User: The target is the DUF4232 domain-containing protein from Nocardia.

Target sequence: MRFGRYGYRTAAVVLLGASAATTLAGCAQRDSGTAPSARPATETPAAQSPSPQHTPTPGPTTAAPAVVACRPRQLDITAHTLSPGMMHRGVELSFALAPDTPPCTIGGYPGVDTGEGGPVLHARRTPRGYMGGLPRDDDTPPVVTVLPGRPARAVVEGSAMGPAGEDCPLYTSLDVTAPDSTDTRTVHTTIDTCALEVHPVTG

Starting minibinder: DKKERYKNKLDKLFYKYAKKVIKFMKENGLFNLDLVELLFETFEILFDFFVENLSEDEFDELEKIVKEFAKAYKEYAKKQR

In silico complex, binder last:
């Protein structure tokens, strides 16, 4: 068997043809137990806080409040289309600080619905997919500090072909809500998809 | 970027090829959603392998091969009817 251009040509054709022929074989249906391990660690340690007496030294402390969640108007939301791959489609959302705003934190899943182009799709929350998301074996969404010039990002993805080979609508906008917010923004971008997923925000 | 352009071309070629395979399955009583999912997963592995391992010239050659194969498959499918 020759490698190089000739062997590569033959291998490519055989692999594509063999993939089509695989439809003959598999009839084994597999019932896999879904194991969504949600562990809500909601224990209320009723710790009586023996907090220090009321010596409120708070006054003008501006150096300490490091972790303040972003308010909706602190963020500018933009989008750009990712390169497609094997019918996967993606949009990367960017959550950037608005001008002259202090750093803030964001974490969790954005809300994403499709806008113009077809029936409304609501993005399902998934930790990762083909186009992005969290590292394998770590489903915990991080808390990201948004800094000037360092936006947070999230990937929205879908598939350009439906499960029965259907074509999918071309959407020309998305309605995006930052995590833990009710302020929805329309971003203009394109995605052709029959179903929608969104992954957590990352740095 | 040239690699992203070739990635886009491959995506379009694989899209068209998958449509033809699914059409063939439907026309011949072989359609099954689990088999279509297996097809997508297999094509995804091949796509990723090609994107990671092919040079620019090899992308061009692959595009030619896939187009030639699609033509031959279409002619074969017509004769089976």
């Amino acid at each position: 068997m020759r490698f190089g251009r000739y062997g590569y040509r033959t291998a490519a054709v055989v692999l594509l043809g063999a993939s089509a022929a695989t439809t003959l074989a598999g009839c084994a249906q597999r019932d896999s137990g879904t194991a969504p391990s949600a562990r809500p660690a909601t224990e209320t340690p009723a710790a009586q806080s023996p907090s220090p007496q009321h010596t409120p030294t708070p006054g003008p402390t501006t150096a300490a409040p490091a972790v303040v969640a972003c308010r909706p108007r602190q963020l500018d939301i933009t989008a750009h289309t990712l390169s497609p791959g094997m019918m996967h489609r993606g949009v990367e959302l960017s959550f950037a600080l608005a001008p002259d705003t202090p750093p803030c934190t964001i974490g969790g899943y954005p809300g994403v619905d499709t806008g113009e182009g077809g029936p409304v799709l609501h993005a399902r929350r998934t930790p990762r997919g083909y186009m992005g998301g969290l590292p394998r074996d770590d489903d915990t969404p991080p808390v990201v500090t948004v800094l000037p010039g360092r936006p947070a990002r999230a990937v929205v993805e879908g598939s350009a072909m439906g499960p029965a080979g259907e074509d999918c609508p071309l959407y020309t906008s998305l309605d995006v809500t930052a995590p833990d917010s009710t302020d929805t923004r329309t971003v203009h971008t394109t995605i052709d998809t029959c179903a929608l997923e969104v992954h957590p925000v990352t740095g | 970027d040239k690699k992203e352009r070739y990635k886009n071309k491959l995506d379009k070629l694989f899209y068209k090829y998958a449509k033809k395979v699914i059409k063939f399955m439907k026309e011949n009583g072989l359609f099954n959603l689990d088999l279509v999912e297996l097809l997508f997963e297999t094509f995804e592995i091949l796509f990723d392998f090609f994107v990671e391992n092919l040079s620019e010239d090899e992308f061009d050659e692959l595009e030619k091969i896939v187009k030639e194969f699609a033509k031959a498959y279409k002619e074969y499918a017509k004769k089976q009817r």

Expert: Every structure and every effect on binding described here comes from computation, not experiment.

User: The first trial is F50D. The binder's Phe50, in helix 2, has no steady target contact. What does the swap do to binding?

Expert: It is predicted to weaken binding greatly, and the variant cannot be placed reliably on the target. Lost contacts don't explain this. Perhaps the ring supports the binder's own fold, where a charged aspartate would fit poorly.

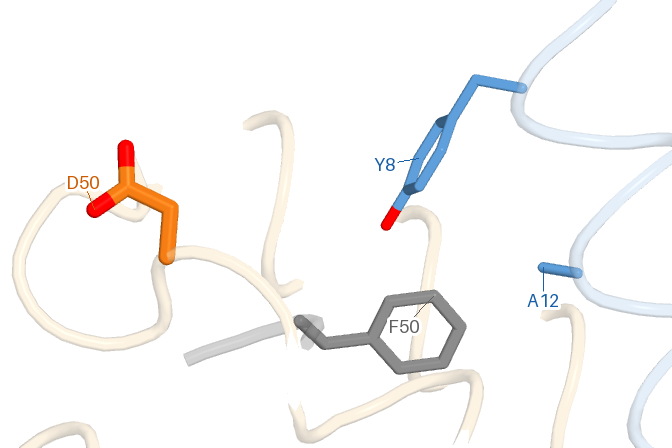
F50D laid onto the earlier pose, with the old side chain gray, the new one orange and the target's Tyr8 and Ala12 blue. The close-ups each come from a single predicted structure, whose polar contacts are dashed; a bond that most other predictions lack is treated as absent in the text.

User: Characterise the outcome of F14A. Phe14, in helix 1, rests against the target's Met86.

Expert: Impaired binding, in the prediction. Alanine only grazes the target's Met87, and the binder's Phe43 also loses Met86. The large ring probably helps enclose that greasy methionine, which a methyl group cannot do.

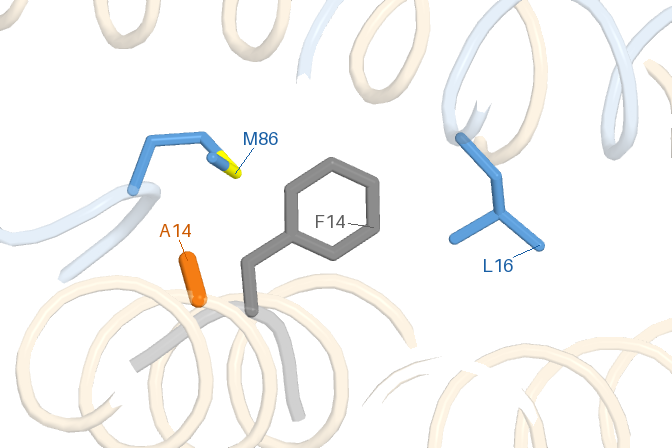
F14A with the target's Leu16 and Met86.

User: Ile22, in helix 1, lies against the target's Gly165. Is the binder improved by I22F?

Expert: It appears not; predicted binding worsens. Phenylalanine keeps Gly165 and reaches the target's Met161, while the binder's Leu33 loses the target's Ala164. The ring may be the wrong shape beside this loop, despite touching more of it.

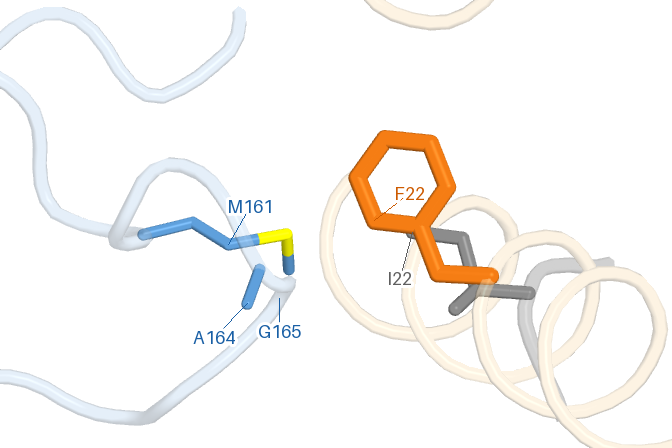
I22F with the target's Met161, Ala164 and Gly165.

User: Glu58, in a binder loop, sits against the target's Tyr8. Should E58D be considered a downgrade from the baseline?

Expert: No, a predicted upgrade, and it becomes the baseline. Aspartate keeps the charge on a shorter side chain and only brushes Tyr8, while the binder's Glu4 loses its hydrogen bond to the target's Ser83. The contacts don't explain the gain; aspartate may simply suit the loop better.

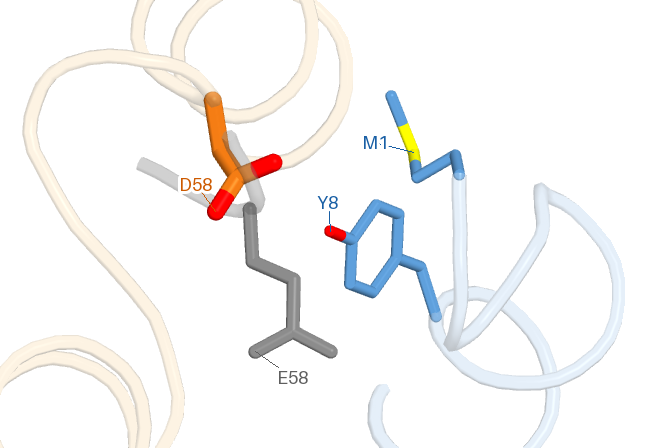
E58D with the target's Met1 and Tyr8, the old binder laid onto the new pose.

User: Leu62, in helix 3, has no steady target contact in this baseline. What is your verdict on L62N: a help, a hindrance or neither?

Expert: Neither, as modelled. The pose shifts, and asparagine finds no lasting partner either, so a hydrophobic side chain seems unnecessary here. The swap is not kept.

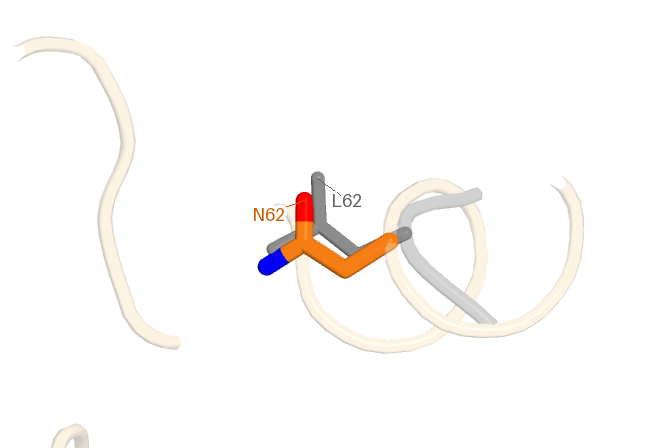
L62N, with no target residue near enough to draw.

User: Ile65, also in helix 3, likewise lacks a steady contact. Following I65L, how does the binder compare with the baseline?

Expert: It is expected to bind comparably, so Ile65 stays. In a shifted pose, leucine meets the target's Ala12, but this small hydrophobic contact apparently adds little.

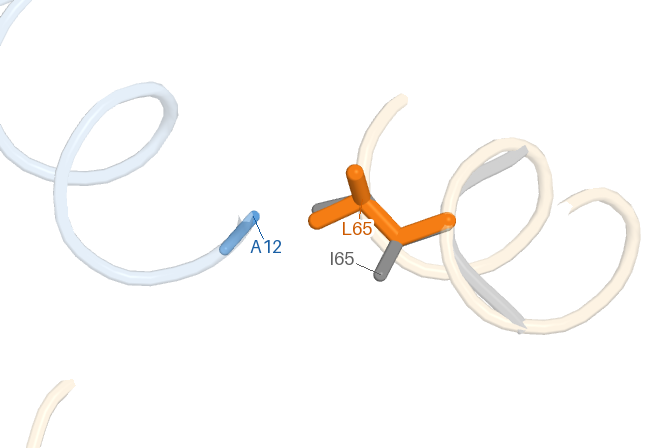
I65L with the target's Ala12, the old binder laid onto the new pose.

User: Back to Ile22 and its contact with the target's Gly165. What does I22L do to binding?

Expert: It weakens predicted binding. Leucine still touches Gly165, but the pose moves: the binder's Phe69 loses the target's Leu16, and its Glu4 regains the bond to Ser83. Since both a larger ring and a same-sized isomer fare worse, isoleucine's shape, branched close to the backbone, probably matters more than greasiness alone.

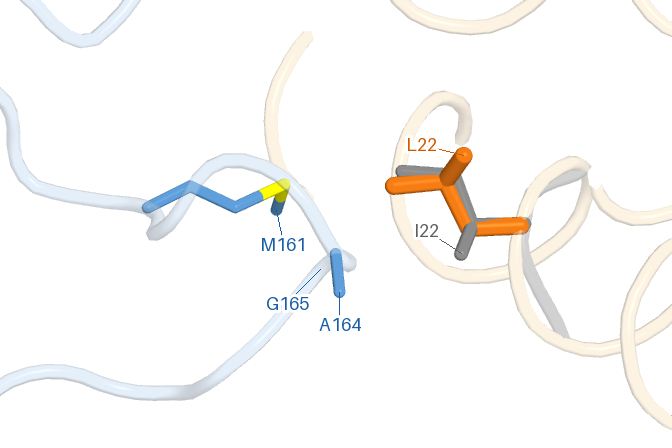
I22L with the target's Met161, Ala164 and Gly165, the old binder laid onto the new pose.

User: Characterise the outcome of E44V+F49D+E61K. In helix 2, Glu44 touches the target's Met86 and Tyr130 and hydrogen-bonds to His88, while Phe49 has no steady contact. Glu61, in helix 3, grazes the target's Tyr8.

Expert: Severely impaired binding is predicted, with no trustworthy placement on the target. Valine cannot make Glu44's hydrogen bond, and F49D trades a helix 2 ring for a charge, as F50D does. Either could be responsible, as could the charge reversal at position 61; the trial cannot separate them.

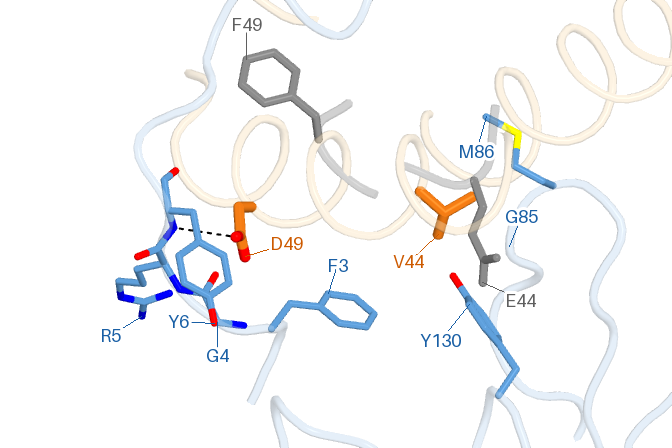
E44V and F49D with target residues including Tyr6, Gly85, Met86 and Tyr130.

User: Glu4, in helix 1, only skims the target's Ser83 in the baseline. Is the binder improved by E4D?

Expert: It appears so in the prediction, and E4D joins E58D in the baseline. The pose shifts and Asp4 hydrogen-bonds to Ser83, although the binder's Phe69 loses the target's Leu16. A shorter, less flexible acid may hold that bond more easily. The bond alone is no guarantee, since the I22L variant has it too.

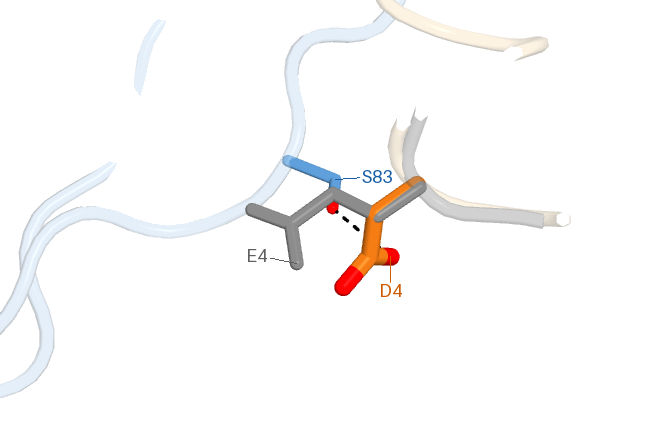
E4D with the target's Ser83, the old binder laid onto the new pose.

User: Lys26, in helix 1, hydrogen-bonds to the backbone of the target's Ala164. Is K26Q a downgrade?

Expert: No, essentially a lateral move in predicted binding, and it is not kept. Glutamine makes the same bond in a shifted pose, while the binder's Leu33 slips off Ala164. The site seems to need a hydrogen-bond donor more than a positive charge.

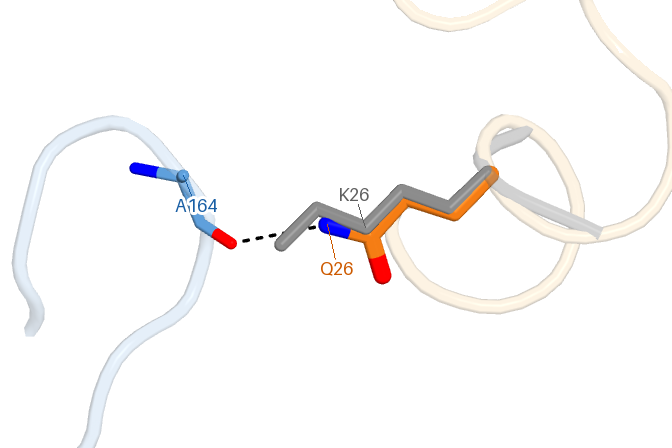
K26Q with the target's Ala164, the old binder laid onto the new pose.

User: Lys19, in helix 1, lies along the target's Met161, hydrogen-bonds to the Gly165 backbone and forms a salt bridge with Asp167. Is K19Q a help, a hindrance or neither?

Expert: Neither, by the calculation, so Lys19 stays. The pose shifts, but glutamine keeps the Met161 and Gly165 contacts and replaces the salt bridge with a hydrogen bond to Asp167. A long side chain with a polar tip appears to be enough.

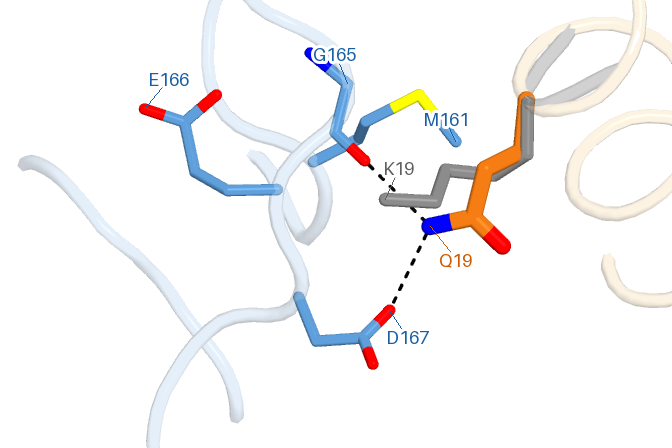
K19Q with the target's Met161, Gly165, Glu166 and Asp167, the old binder laid onto the new pose.

User: Tyr76, in helix 3, touches the target's Val13. Following Y76L, how does the binder compare with the baseline?

Expert: It is predicted to bind about as well, and the baseline stands. Leucine has no steady contact, and in the shifted pose the binder's Phe69 returns to the target's Leu16. The Val13 contact looks dispensable.

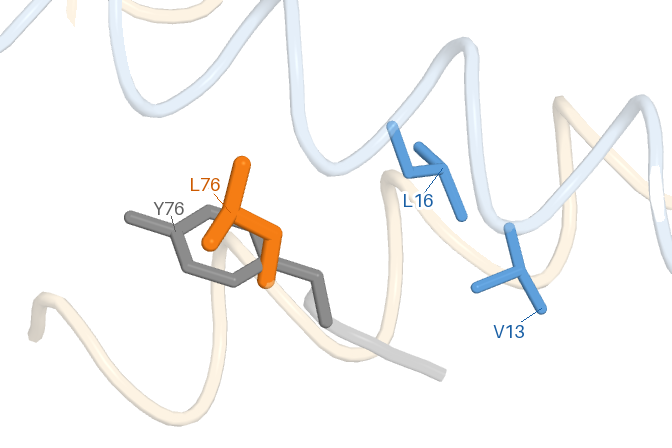
Y76L with the target's Val13 and Leu16.

User: Phe40, in helix 2, presses against the target's Met87 and Met161. What does F40L do to binding?

Expert: Nothing notable; predicted binding holds steady, and Phe40 stays. As the pose adjusts, leucine keeps Met161 and trades Met87 for Met86. Flexible methionines can probably accommodate either hydrophobic shape.

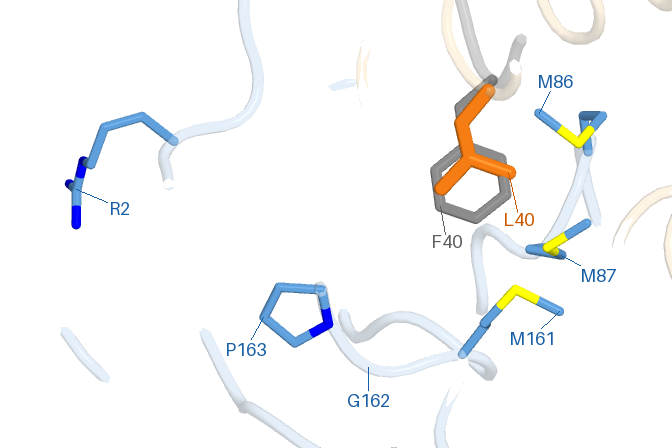
F40L with target residues including Met86, Met87 and Met161.

User: Characterise the outcome of E37K+F47W+L62N. In helix 2, Phe47 covers the target's Gly85 and Met86. Neither Glu37, in the same helix, nor Leu62 has a steady contact.

Expert: Improved binding is predicted, and all three swaps enter the baseline. Tryptophan keeps Gly85 and Met86 and extends to Pro84, while Lys37 and Asn62 stay clear of the target. The pose shifts: the binder's Lys7 takes over from Asn8 at Pro84, Phe40 gains Met86, and Asp11 loses its bond to the Met87 backbone.

A broader ring lying across proline and glycine is a plausible cause, and L62N alone is neutral on an earlier baseline. Still, nothing isolates F47W from E37K, so the credit belongs to the set.

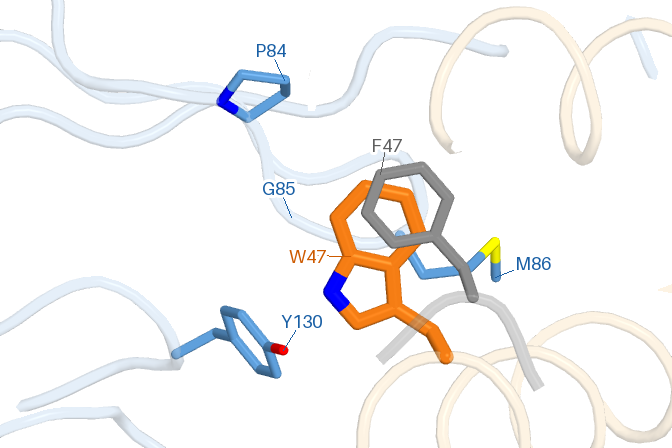
F47W with the target's Pro84, Gly85, Met86 and Tyr130.

User: In this baseline, Tyr76 has no steady target contact. Is the binder improved by Y76F?

Expert: It appears not; predicted binding hardly changes, and the swap is dropped. The pose moves, with Phe76 meeting the target's Ala25 and the binder's Leu38 meeting the target's Leu24. Tyrosine, leucine and phenylalanine all fare alike, suggesting that this position contributes little.

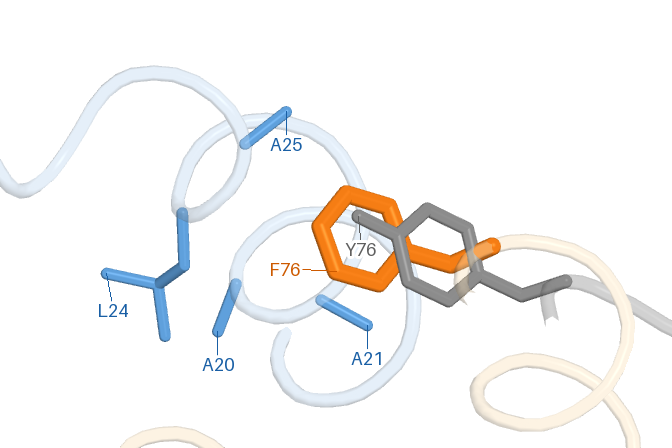
Y76F with the target's Ala20, Ala21, Leu24 and Ala25.

User: Leu54, in a binder loop, has no lasting contact in the baseline. Should L54G be considered a downgrade?

Expert: No, the prediction makes it a sideways step, and Leu54 stays. In a shifted pose, glycine grazes the target's Tyr6, which the binder's Phe49 now touches too. Removing the side chain costs nothing evident, so it probably carries little of the interface.

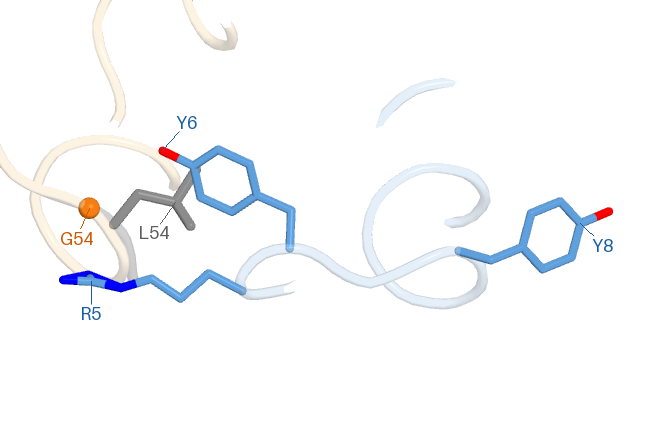
L54G with the target's Arg5, Tyr6 and Tyr8.

User: What is your verdict on L54M, at that same loop leucine with no steady partner: a help, a hindrance or neither?

Expert: Neither, as computed, and it is not kept. The pose shifts, and methionine finds no steady partner. Together with the glycine result, this suggests the position is largely indifferent to side-chain size.

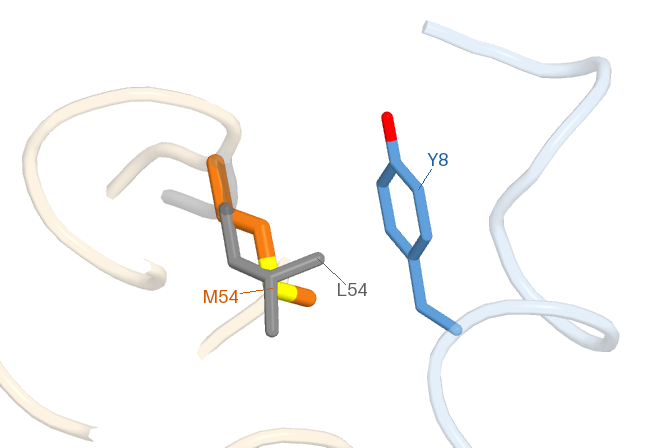
L54M with the target's Tyr8.

User: Which design is best overall?

Expert: The one carrying E4D+E37K+F47W+E58D+L62N. It is predicted to bind far better than the starting design, and its interface is modelled with confidence.

Final sequence: DKKDRYKNKLDKLFYKYAKKVIKFMKENGLFNLDLVKLLFETFEILWDFFVENLSEDDFDENEKIVKEFAKAYKEYAKKQR

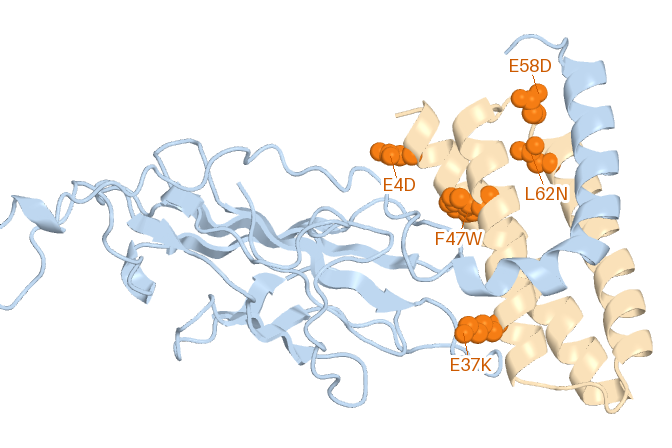
The final complex, with the target pale blue, the binder pale orange and the side chains that differ from the start as orange spheres.

User: What does this target want from a binder?

Expert: The predictions favor helices 1 and 2 gripping the target's Ser83 to Arg89 and Met161 to Asp167 stretches. The centre is hydrophobic: the binder's Phe14, Phe40, Phe43 and Trp47 surround Met86, while Tyr15, Ala18 and Phe40 meet Met161. Position 14 favors a large side chain, 40 accepts leucine, and 22 prefers isoleucine against Gly165. Tryptophan at 47 is supported only as part of a combination.

Around that centre, the predictions favor polar partners: aspartate at binder position 4 for Ser83, and long hydrogen-bond donors, lysine or glutamine, at 19 and 26 for the Ala164 to Asp167 stretch. The modelled interface also pairs the binder's Asp11 with Arg89, Tyr15 with Asp167, Glu44 with His88 and Asp48 with Tyr130, though none is tested alone. Away from the site, aspartate is preferred at 58, for unclear reasons.

They disfavor alanine at 14, leucine or phenylalanine at 22, the E44V+F49D+E61K combination, and aspartate at 50, even though Phe50 has no steady target contact. Contacts with the target's N-terminal stretch come and go, and the swaps tried at 54, 65 and 76 offer no predicted gain.